Researcher: The target is TusB from Enterobacterales: MLYTVSRSPYQDDFNAMLGLISDTDDVLLIQNGVLLGINENRYLIELLRTGAGIYALEADIAARGLIEQISNRVQVIDYKGFVNLTVKHKQNFAW

The starting antibody Fv, with heavy (HC) and light (LC) chains each numbered sequentially, is: VH: QVQLVQSGAEVKKPGASVKVSCKASGYTKKMRLPNWVRQAPGQGLEWIGVIDPYIEQTWLDQKFKDRVTITVDKSTSTAYMELSSLRSEDTAVYYCARGARGYQDFDYWGQGTLVTVSS VL: EIVLTQSPATLSLSPGERATLSCRASESLSDFLGNYLNWFQQKPGQPPKLLIHAASTRQSGVPSRFSGSGSGTDFTLTISSLEPEDFAVYFCQQLYRKPRTFGGGTKVEIK

Predicted structure:
Amino acid sequence: MLYTVSRSPYQDDFNAMLGLISDTDDVLLIQNGVLLGINENRYLIELLRTGAGIYALEADIAARGLIEQISNRVQVIDYKGFVNLTVKHKQNFAW
Amino acid sequence: QVQLVQSGAEVKKPGASVKVSCKASGYTKKMRLPNWVRQAPGQGLEWIGVIDPYIEQTWLDQKFKDRVTITVDKSTSTAYMELSSLRSEDTAVYYCARGARGYQDFDYWGQGTLVTVSS
Amino acid sequence: EIVLTQSPATLSLSPGERATLSCRASESLSDFLGNYLNWFQQKPGQPPKLLIHAASTRQSGVPSRFSGSGSGTDFTLTISSLEPEDFAVYFCQQLYRKPRTFGGGTKVEIK
Repeated sequence: MLYTVSRSPYQDDFNAMLGLISDTDDVLLIQNGVLLGINENRYLIELLRTGAGIYALEADIAARGLIEQISNRVQVIDYKGFVNLTVKHKQNFAW
Repeated sequence: QVQLVQSGAEVKKPGASVKVSCKASGYTKKMRLPNWVRQAPGQGLEWIGVIDPYIEQTWLDQKFKDRVTITVDKSTSTAYMELSSLRSEDTAVYYCARGARGYQDFDYWGQGTLVTVSS
Repeated sequence: EIVLTQSPATLSLSPGERATLSCRASESLSDFLGNYLNWFQQKPGQPPKLLIHAASTRQSGVPSRFSGSGSGTDFTLTISSLEPEDFAVYFCQQLYRKPRTFGGGTKVEIK
């Protein structure tokens, strides 16, 4: 499943999301959700522990001035990569 | 066990193109990230780029972006690097190397492909 | 792009001696998740071989005489007692940013 995150969740919402994610899933950070992918964000550590692929849209990172802050563990993708990621999964879930 | 086998040596004239292949075996349930690196004779290593074969996303060194195309054929587990508009300074051994998603450790390398560009 | 400067360029030593190789980065290679620096060994006619990842973690099968240390901009590869098979060229590589970059290498040669 692809989990698309468009905003920074509250702790309770985040724990619910973590409980659903497996190492066969992917997480896509877009819009304000890219804040989950910055260095020293403790939610990022929890996402990495799921074994899921962690992706963030380059345009949303650049628009927020976060290029220098995004973690090296997050795969930064362009719009073509974004489209390919969304069509790869049969099911998508927005948070 | 991971093994990376590259195509054979090539001799090209300036202005031509070369396409180097890298076939991988021993995959787990997630594919790895093929990187391309070159080494001119007697010189250091130069990273060219990488492809995520899962989403076909590429990241290229800016100095190559207009001349390099990196592709993958998932059905044969083969990555390709094509370099166009060859010059004599492109003479090098071209390596593929495996990265891991998340921290890219370059733990396995192909045997290398010598590309010689001469007039 | 991040420049890696290795020193010395050549290190002439005898078997049994201690080798100390330096790699200096033009900007920090460290964050809260670790250090993004690899060390490679390369012998003539062979591809590079990964020895150390994350600045200090030895790859499986690498002898314990190889150790890596450092953080931020300054990193060191130490070979505590040189064996005949250790005479080679050693490269550092940063994985902090794309493009990935390599140091110019240190040749460890027999004296």

Modeller: All structures and binding outcomes here are computed, not measured.

Researcher: What happens with HC Trp59Leu, Arg101Val and Gly102Leu plus LC Leu33Asp?

Modeller: This mutant is predicted to bind far worse, with no reliable placement. In the parent, HC Trp59 hydrogen-bonds to the target's Val76 backbone, while HC Arg101 forms a salt bridge with target Asp26 and a hydrogen bond with Tyr55. Leucine and valine side chains can do neither, though no single mutation can be blamed.

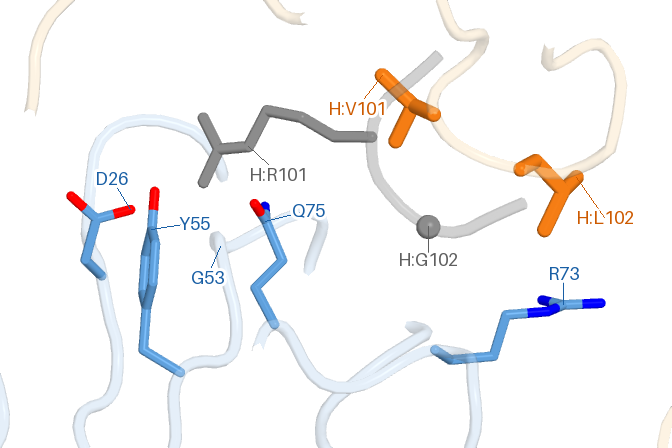
HC Arg101Val and Gly102Leu on the parent's pose near target Asp26, Tyr55 and Arg73, with old side chains gray, new ones orange and target residues blue. Here and below, any dashes link polar atoms that lie close in one sampled model; the text counts only contacts that most of the models share.

Researcher: And HC Lys30Met and Arg101Ile with LC Asp31Gly and Tyr96Asp?

Modeller: The modelled interface deteriorates sharply, leaving the pose uncertain. HC Lys30 and LC Asp31 make little contact in the parent, so the likelier costs are losing HC Arg101's charge and placing an acid at LC 96, whose backbone bonds to target Asn72.

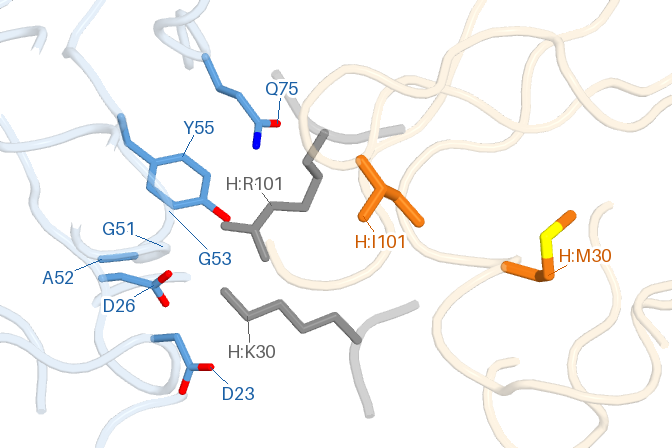
HC Arg101Ile and Lys30Met on the parent's pose, near target Asp23, Asp26 and Tyr55.

Researcher: How about HC Lys30Asn and Arg101Ser with LC Tyr36Arg and Tyr96Arg?

Modeller: They are predicted to be strongly deleterious, and no dependable complex emerges. Both LC tyrosines contact target Asn72. Arginines there may be repelled by the target's neighbouring Arg73, while serine at HC 101 gives up the salt bridge.

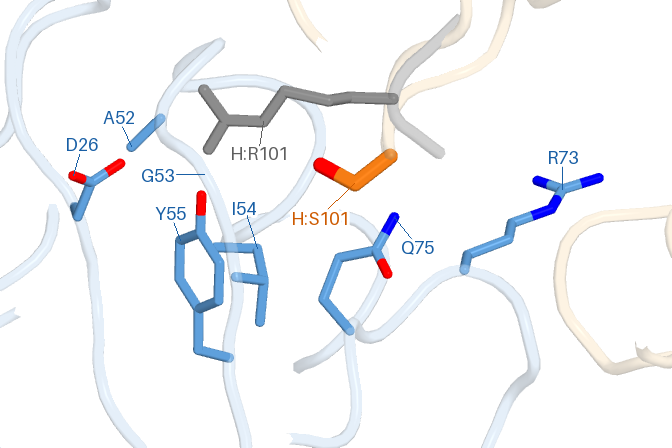
HC Arg101Ser with target Asp26, Tyr55 and Gln75.

Researcher: What about HC Arg101Val with LC Leu95Tyr and Tyr96His?

Modeller: The combination is predicted to weaken binding. In CDR-L3, Tyr95 gains a backbone hydrogen bond to target Asn72, and His96 adds a side-chain bond to it. But HC Val101 finds no lasting partner and HC Trp59 loses its bond to target Val76, which may outweigh those gains.

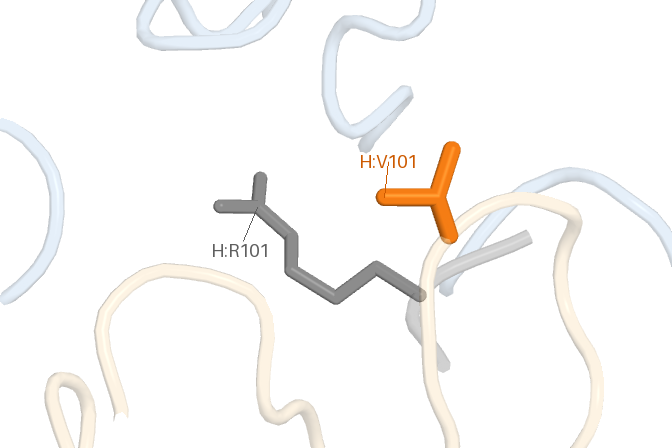
HC Arg101Val with the parent laid onto the mutant's pose, and no target residue close enough to draw.

Researcher: And HC Arg101Gln with LC Phe32Leu and Arg97Gln?

Modeller: Predicted binding is worse. HC Gln101 still bonds to target Tyr55 and LC Gln97 bonds to target Asn72, but neutral amides cannot sustain the salt bridges to target Asp26 and Glu68. The pose moves, and LC Leu32 keeps target Ile45 while losing Asn39 and Glu40.

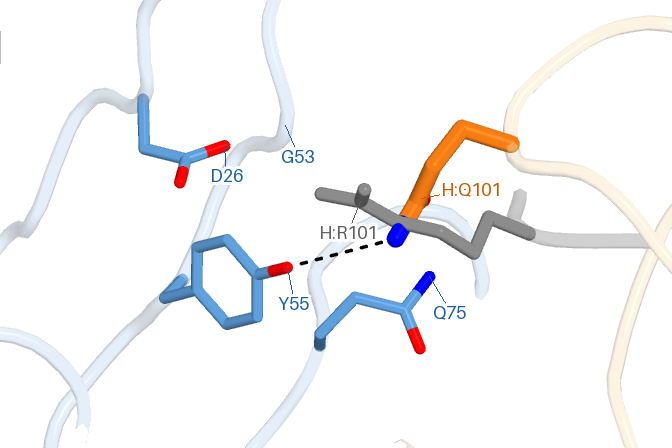
HC Arg101Gln with target Asp26, Tyr55 and Gln75.

Researcher: What do HC Ile55Tyr and LC Asp31Val and Leu33Ile do?

Modeller: They are predicted to weaken binding greatly, with no trustworthy pose. HC Ile55, in CDR-H2, nestles against the target's Tyr55, Asn84 and Leu85, and its backbone bonds to Asn84. A tyrosine ring may be too bulky there. Isoleucine also reshapes LC 33, which rests against target Arg73.

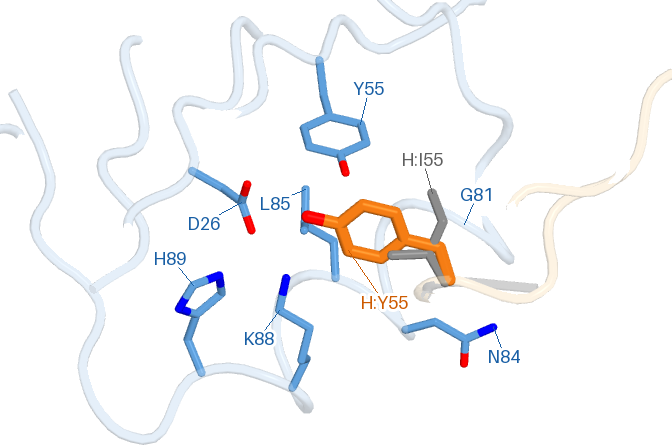
HC Ile55Tyr on the parent's pose, among target Tyr55, Asn84 and Leu85.

Researcher: How do HC Gln57Trp and LC Phe32Tyr and Tyr36Arg fare?

Modeller: The mutant is predicted to bind much worse and cannot be placed reliably. HC Gln57 lies against target Ile77 and hydrogen-bonds to both the backbone and side chain of Asp78, a pattern tryptophan is unlikely to reproduce. LC 32 also gains a hydroxyl near target Ile45, and LC 36 loses its ring beside target Asn72.

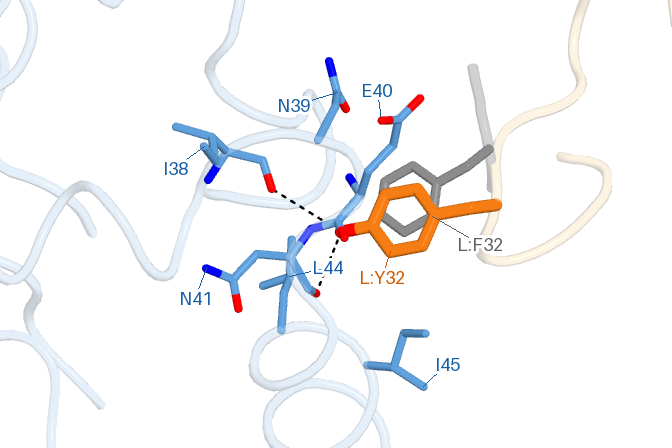
LC Phe32Tyr with target Asn39, Glu40 and Ile45.

Researcher: And HC Tyr54Gly with LC Phe32Tyr, Leu33Asn and Arg97Lys?

Modeller: The modelled interface deteriorates severely, and its arrangement is unresolved. HC Tyr54 only grazes the target, but glycine could loosen CDR-H2. Both CDR-L1 mutations make hydrophobic contact residues more polar, and lysine may reach target Glu68 less well than LC Arg97 does.

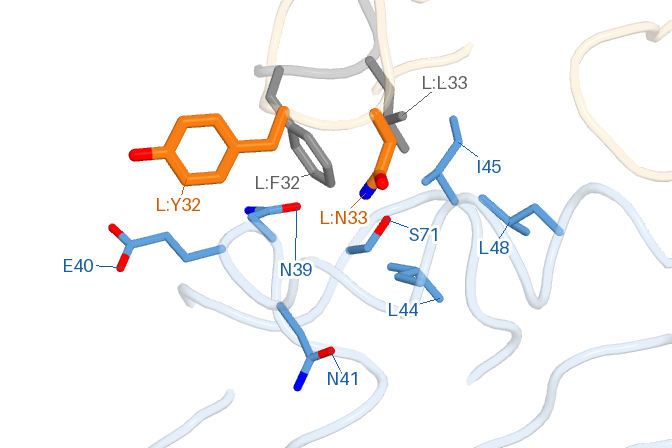
LC Leu33Asn and Phe32Tyr near target Glu40, Ile45 and Leu48.

Researcher: What about HC Asp52Glu, Ile55Glu and Gln57Leu?

Modeller: These are predicted to be highly deleterious, giving no credible pose. All lie in CDR-H2. Glutamate at HC 55 would put a charge against the target's hydrophobic Leu85, and leucine at HC 57 lacks the amide that bonds to target Asp78. Either could explain the loss.

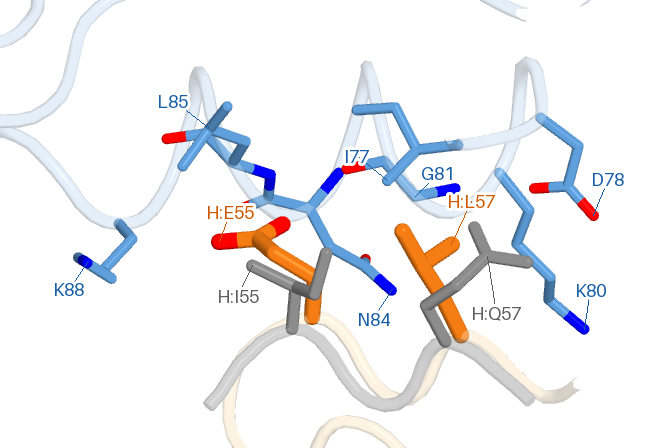
HC Ile55Glu and Gln57Leu on the parent's pose, near target Asp78, Asn84 and Leu85.

Researcher: How about HC Gly102Asn with LC Phe32Ile, Leu95Tyr and Tyr96His?

Modeller: This mutant is predicted to bind better, and it becomes the parent. The pose shifts: LC Ile32 keeps target Ile45, LC Leu33 moves from target Arg73 to Leu48 and Arg49, and the LC His96 backbone bonds to target Arg73. HC Asn102 and LC Tyr95 only brush the surface, and HC Arg101 loses its bond to target Tyr55. Better seating of CDR-L1 against the target's helix may help, but no mutation is isolated.

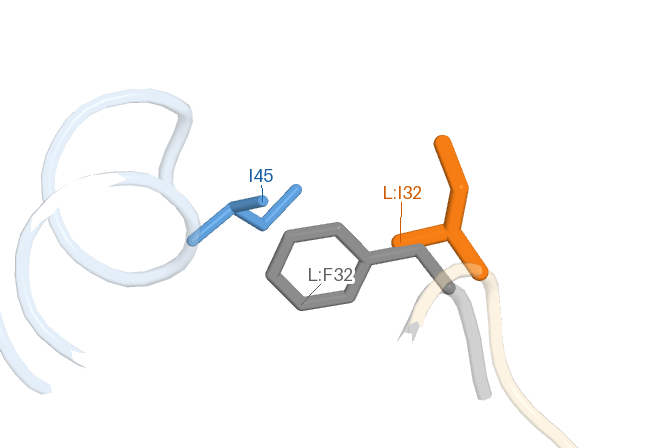
LC Phe32Ile beside target Ile45, with the preceding parent laid onto the mutant's pose.

Researcher: And HC Asp52Asn, Tyr54Asp and Arg101Val?

Modeller: The modelled interface improves, so these mutations are carried forward too. HC Asn52 bonds to target Gln75 as well as Tyr55, and HC Asp54 adds a salt bridge to target Lys88, where tyrosine only made packing contact. HC Val101 gives up the bridge to target Asp26, but rests against Gln75 and removes a positive charge close to Lys88. The pose shifts again, bringing HC Trp59 against target Val76.

Researcher: How does that compare with the earlier Arg101Val mutants?

Modeller: Both were predicted to bind worse, so valine's value seems to depend on its neighbours. Here the charges around target Lys88 plausibly become more complementary as a group.

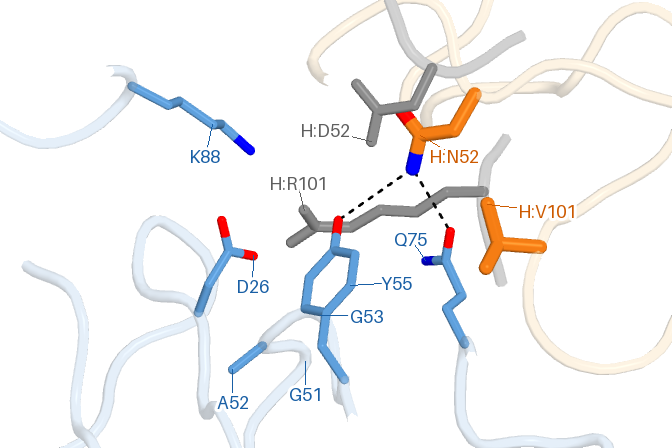
HC Arg101Val and Asp52Asn with target Asp26, Tyr55, Gln75 and Lys88.

Researcher: What happens with HC Lys29Pro, Ala100Asn and Tyr103Leu?

Modeller: They are predicted to be roughly neutral, and the parent stays. HC 29 and 100 have no persistent target contact before or after, and HC Tyr103 only skims target Arg73, so there is little to lose. A new bond from HC Lys30 to the target's Asp23 backbone brings no clear benefit.

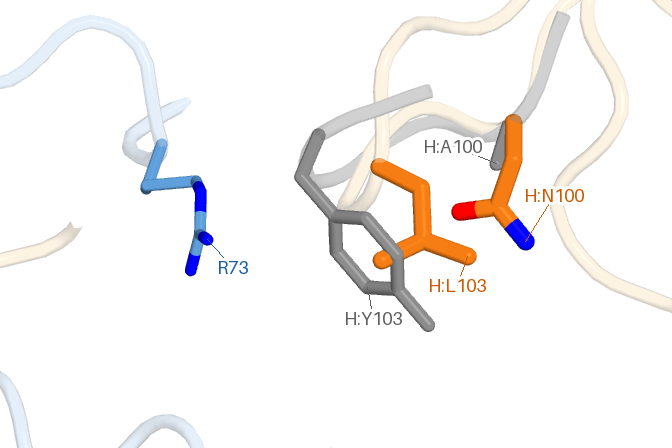
HC Tyr103Leu and Ala100Asn with target Arg73.

Researcher: And LC Ile32Phe, Tyr36Trp and Tyr95Ala?

Modeller: Together they are predicted to weaken binding. LC Phe32 reaches target Ile45 as well as Glu40, but LC 36 and the LC 95 backbone both switch from target Asn72 to Arg73. HC Asn52 loses its bond to target Gln75, and HC Gln57 its bond to the Asp78 backbone. Reshaping the light chain's contacts may therefore disturb the heavy chain's.

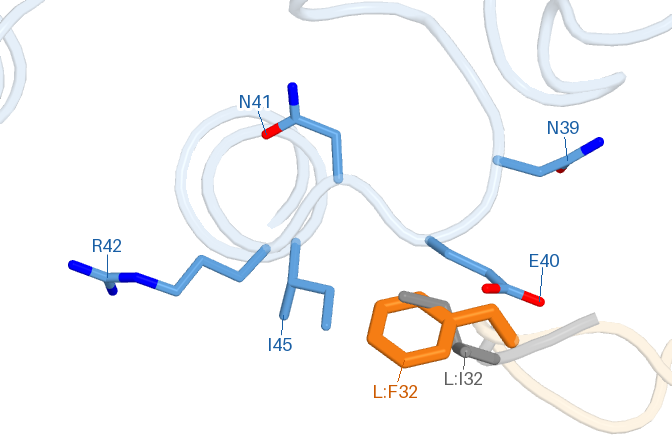
LC Ile32Phe with target Asn39, Glu40 and Ile45.

Researcher: What about HC Lys30Thr, Asp54Phe, Asn102Gln and Tyr103Leu?

Modeller: Predicted binding is far worse, with no convincing placement. Phenylalanine at HC 54 cannot form the salt bridge with target Lys88, and glutamine may disturb the backbone bond HC Asn102 now makes to target Arg73. Tyr103Leu is a weaker suspect, having appeared in the neutral mutant.

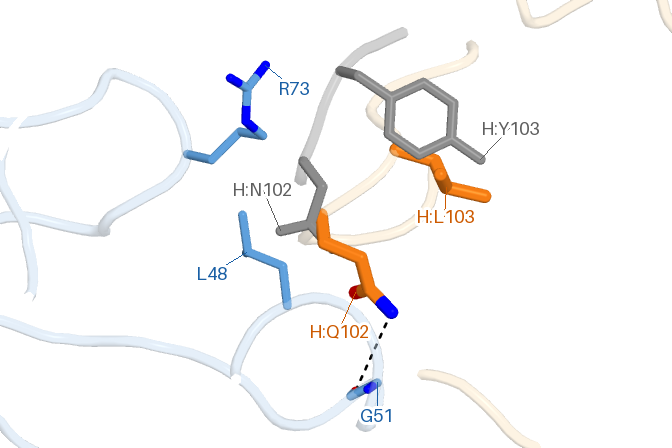
HC Asn102Gln and Tyr103Leu near target Leu48, Gly51 and Arg73.

Researcher: How do HC Asp54Leu, Glu56Ile and Asn102Glu fare with LC Arg97Ser?

Modeller: The modelled interface deteriorates drastically, and the pose is undetermined. The mutant removes the charges that pair HC Asp54 with target Lys88 and LC Arg97 with target Glu68. That is a plausible cause, although HC 102 changes again too.

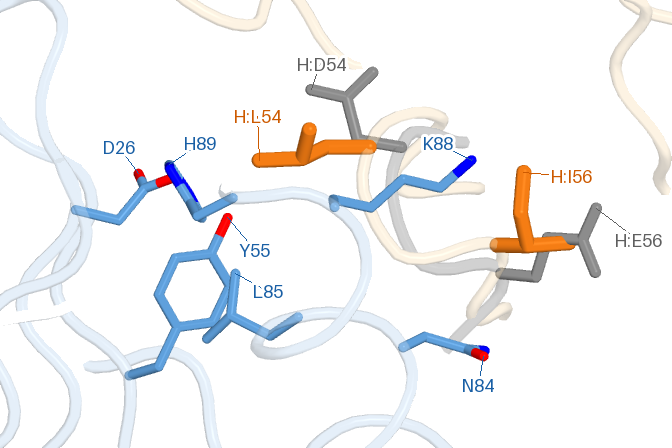
HC Asp54Leu and Glu56Ile near target Asn84, Leu85 and Lys88.

Researcher: And HC Gln57Asn and Asn102Lys with LC Leu33Val and Tyr95Phe?

Modeller: They are predicted to be very deleterious, with no dependable pose. Shortening matters in principle: asparagine at HC 57 may not reach the target's Asp78 backbone, and valine may underfill the space LC Leu33 occupies among target Leu44, Ile45, Leu48 and Arg73. Lysine at HC 102 also puts a like charge beside that arginine.

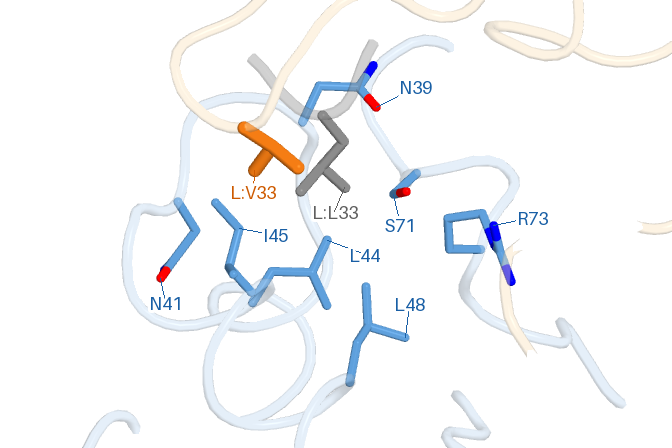
LC Leu33Val with target Leu44, Ile45, Leu48 and Arg73.

Researcher: Which design is best overall?

Modeller: The current parent, carrying HC Asp52Asn, Tyr54Asp, Arg101Val and Gly102Asn with LC Phe32Ile, Leu95Tyr and Tyr96His. It is predicted to bind far better than the starting design, although its modelled interface is only moderately certain.

Its sequence is: VH: QVQLVQSGAEVKKPGASVKVSCKASGYTKKMRLPNWVRQAPGQGLEWIGVINPDIEQTWLDQKFKDRVTITVDKSTSTAYMELSSLRSEDTAVYYCARGAVNYQDFDYWGQGTLVTVSS VL: EIVLTQSPATLSLSPGERATLSCRASESLSDILGNYLNWFQQKPGQPPKLLIHAASTRQSGVPSRFSGSGSGTDFTLTISSLEPEDFAVYFCQQYHRKPRTFGGGTKVEIK

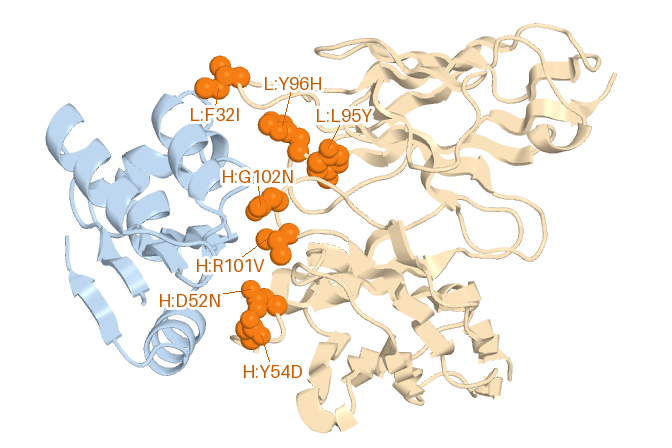
The final complex, with the target pale blue, the binder pale orange and side chains that differ from the start as orange spheres.

Researcher: So what does this target want from a binder?

Modeller: In CDR-H2, the predictions favor an amide at HC 52 for target Tyr55 and Gln75, an acid at HC 54 for Lys88, isoleucine at HC 55 against Tyr55 and Leu85, glutamine at HC 57 for the Asp78 backbone, and tryptophan at HC 59 along Gln75 and Val76. In that setting, valine suits HC 101 and asparagine HC 102.

On the light chain, they favor isoleucine at LC 32, leucine at LC 33 against the target's Leu44, Ile45 and Leu48 patch, and arginine at LC 97 for Glu68. LC Tyr36, Tyr95 and His96 gather around target Asn72, the latter two bonding through their backbones.

They disfavor bulk or charge at HC 55, polar or shorter residues at LC 33, replacing HC Gln57, adding positive charge near target Arg73, and neutralizing the partners of target Lys88 and Glu68. Because every mutant combines several mutations, these preferences are inferences about residues working together.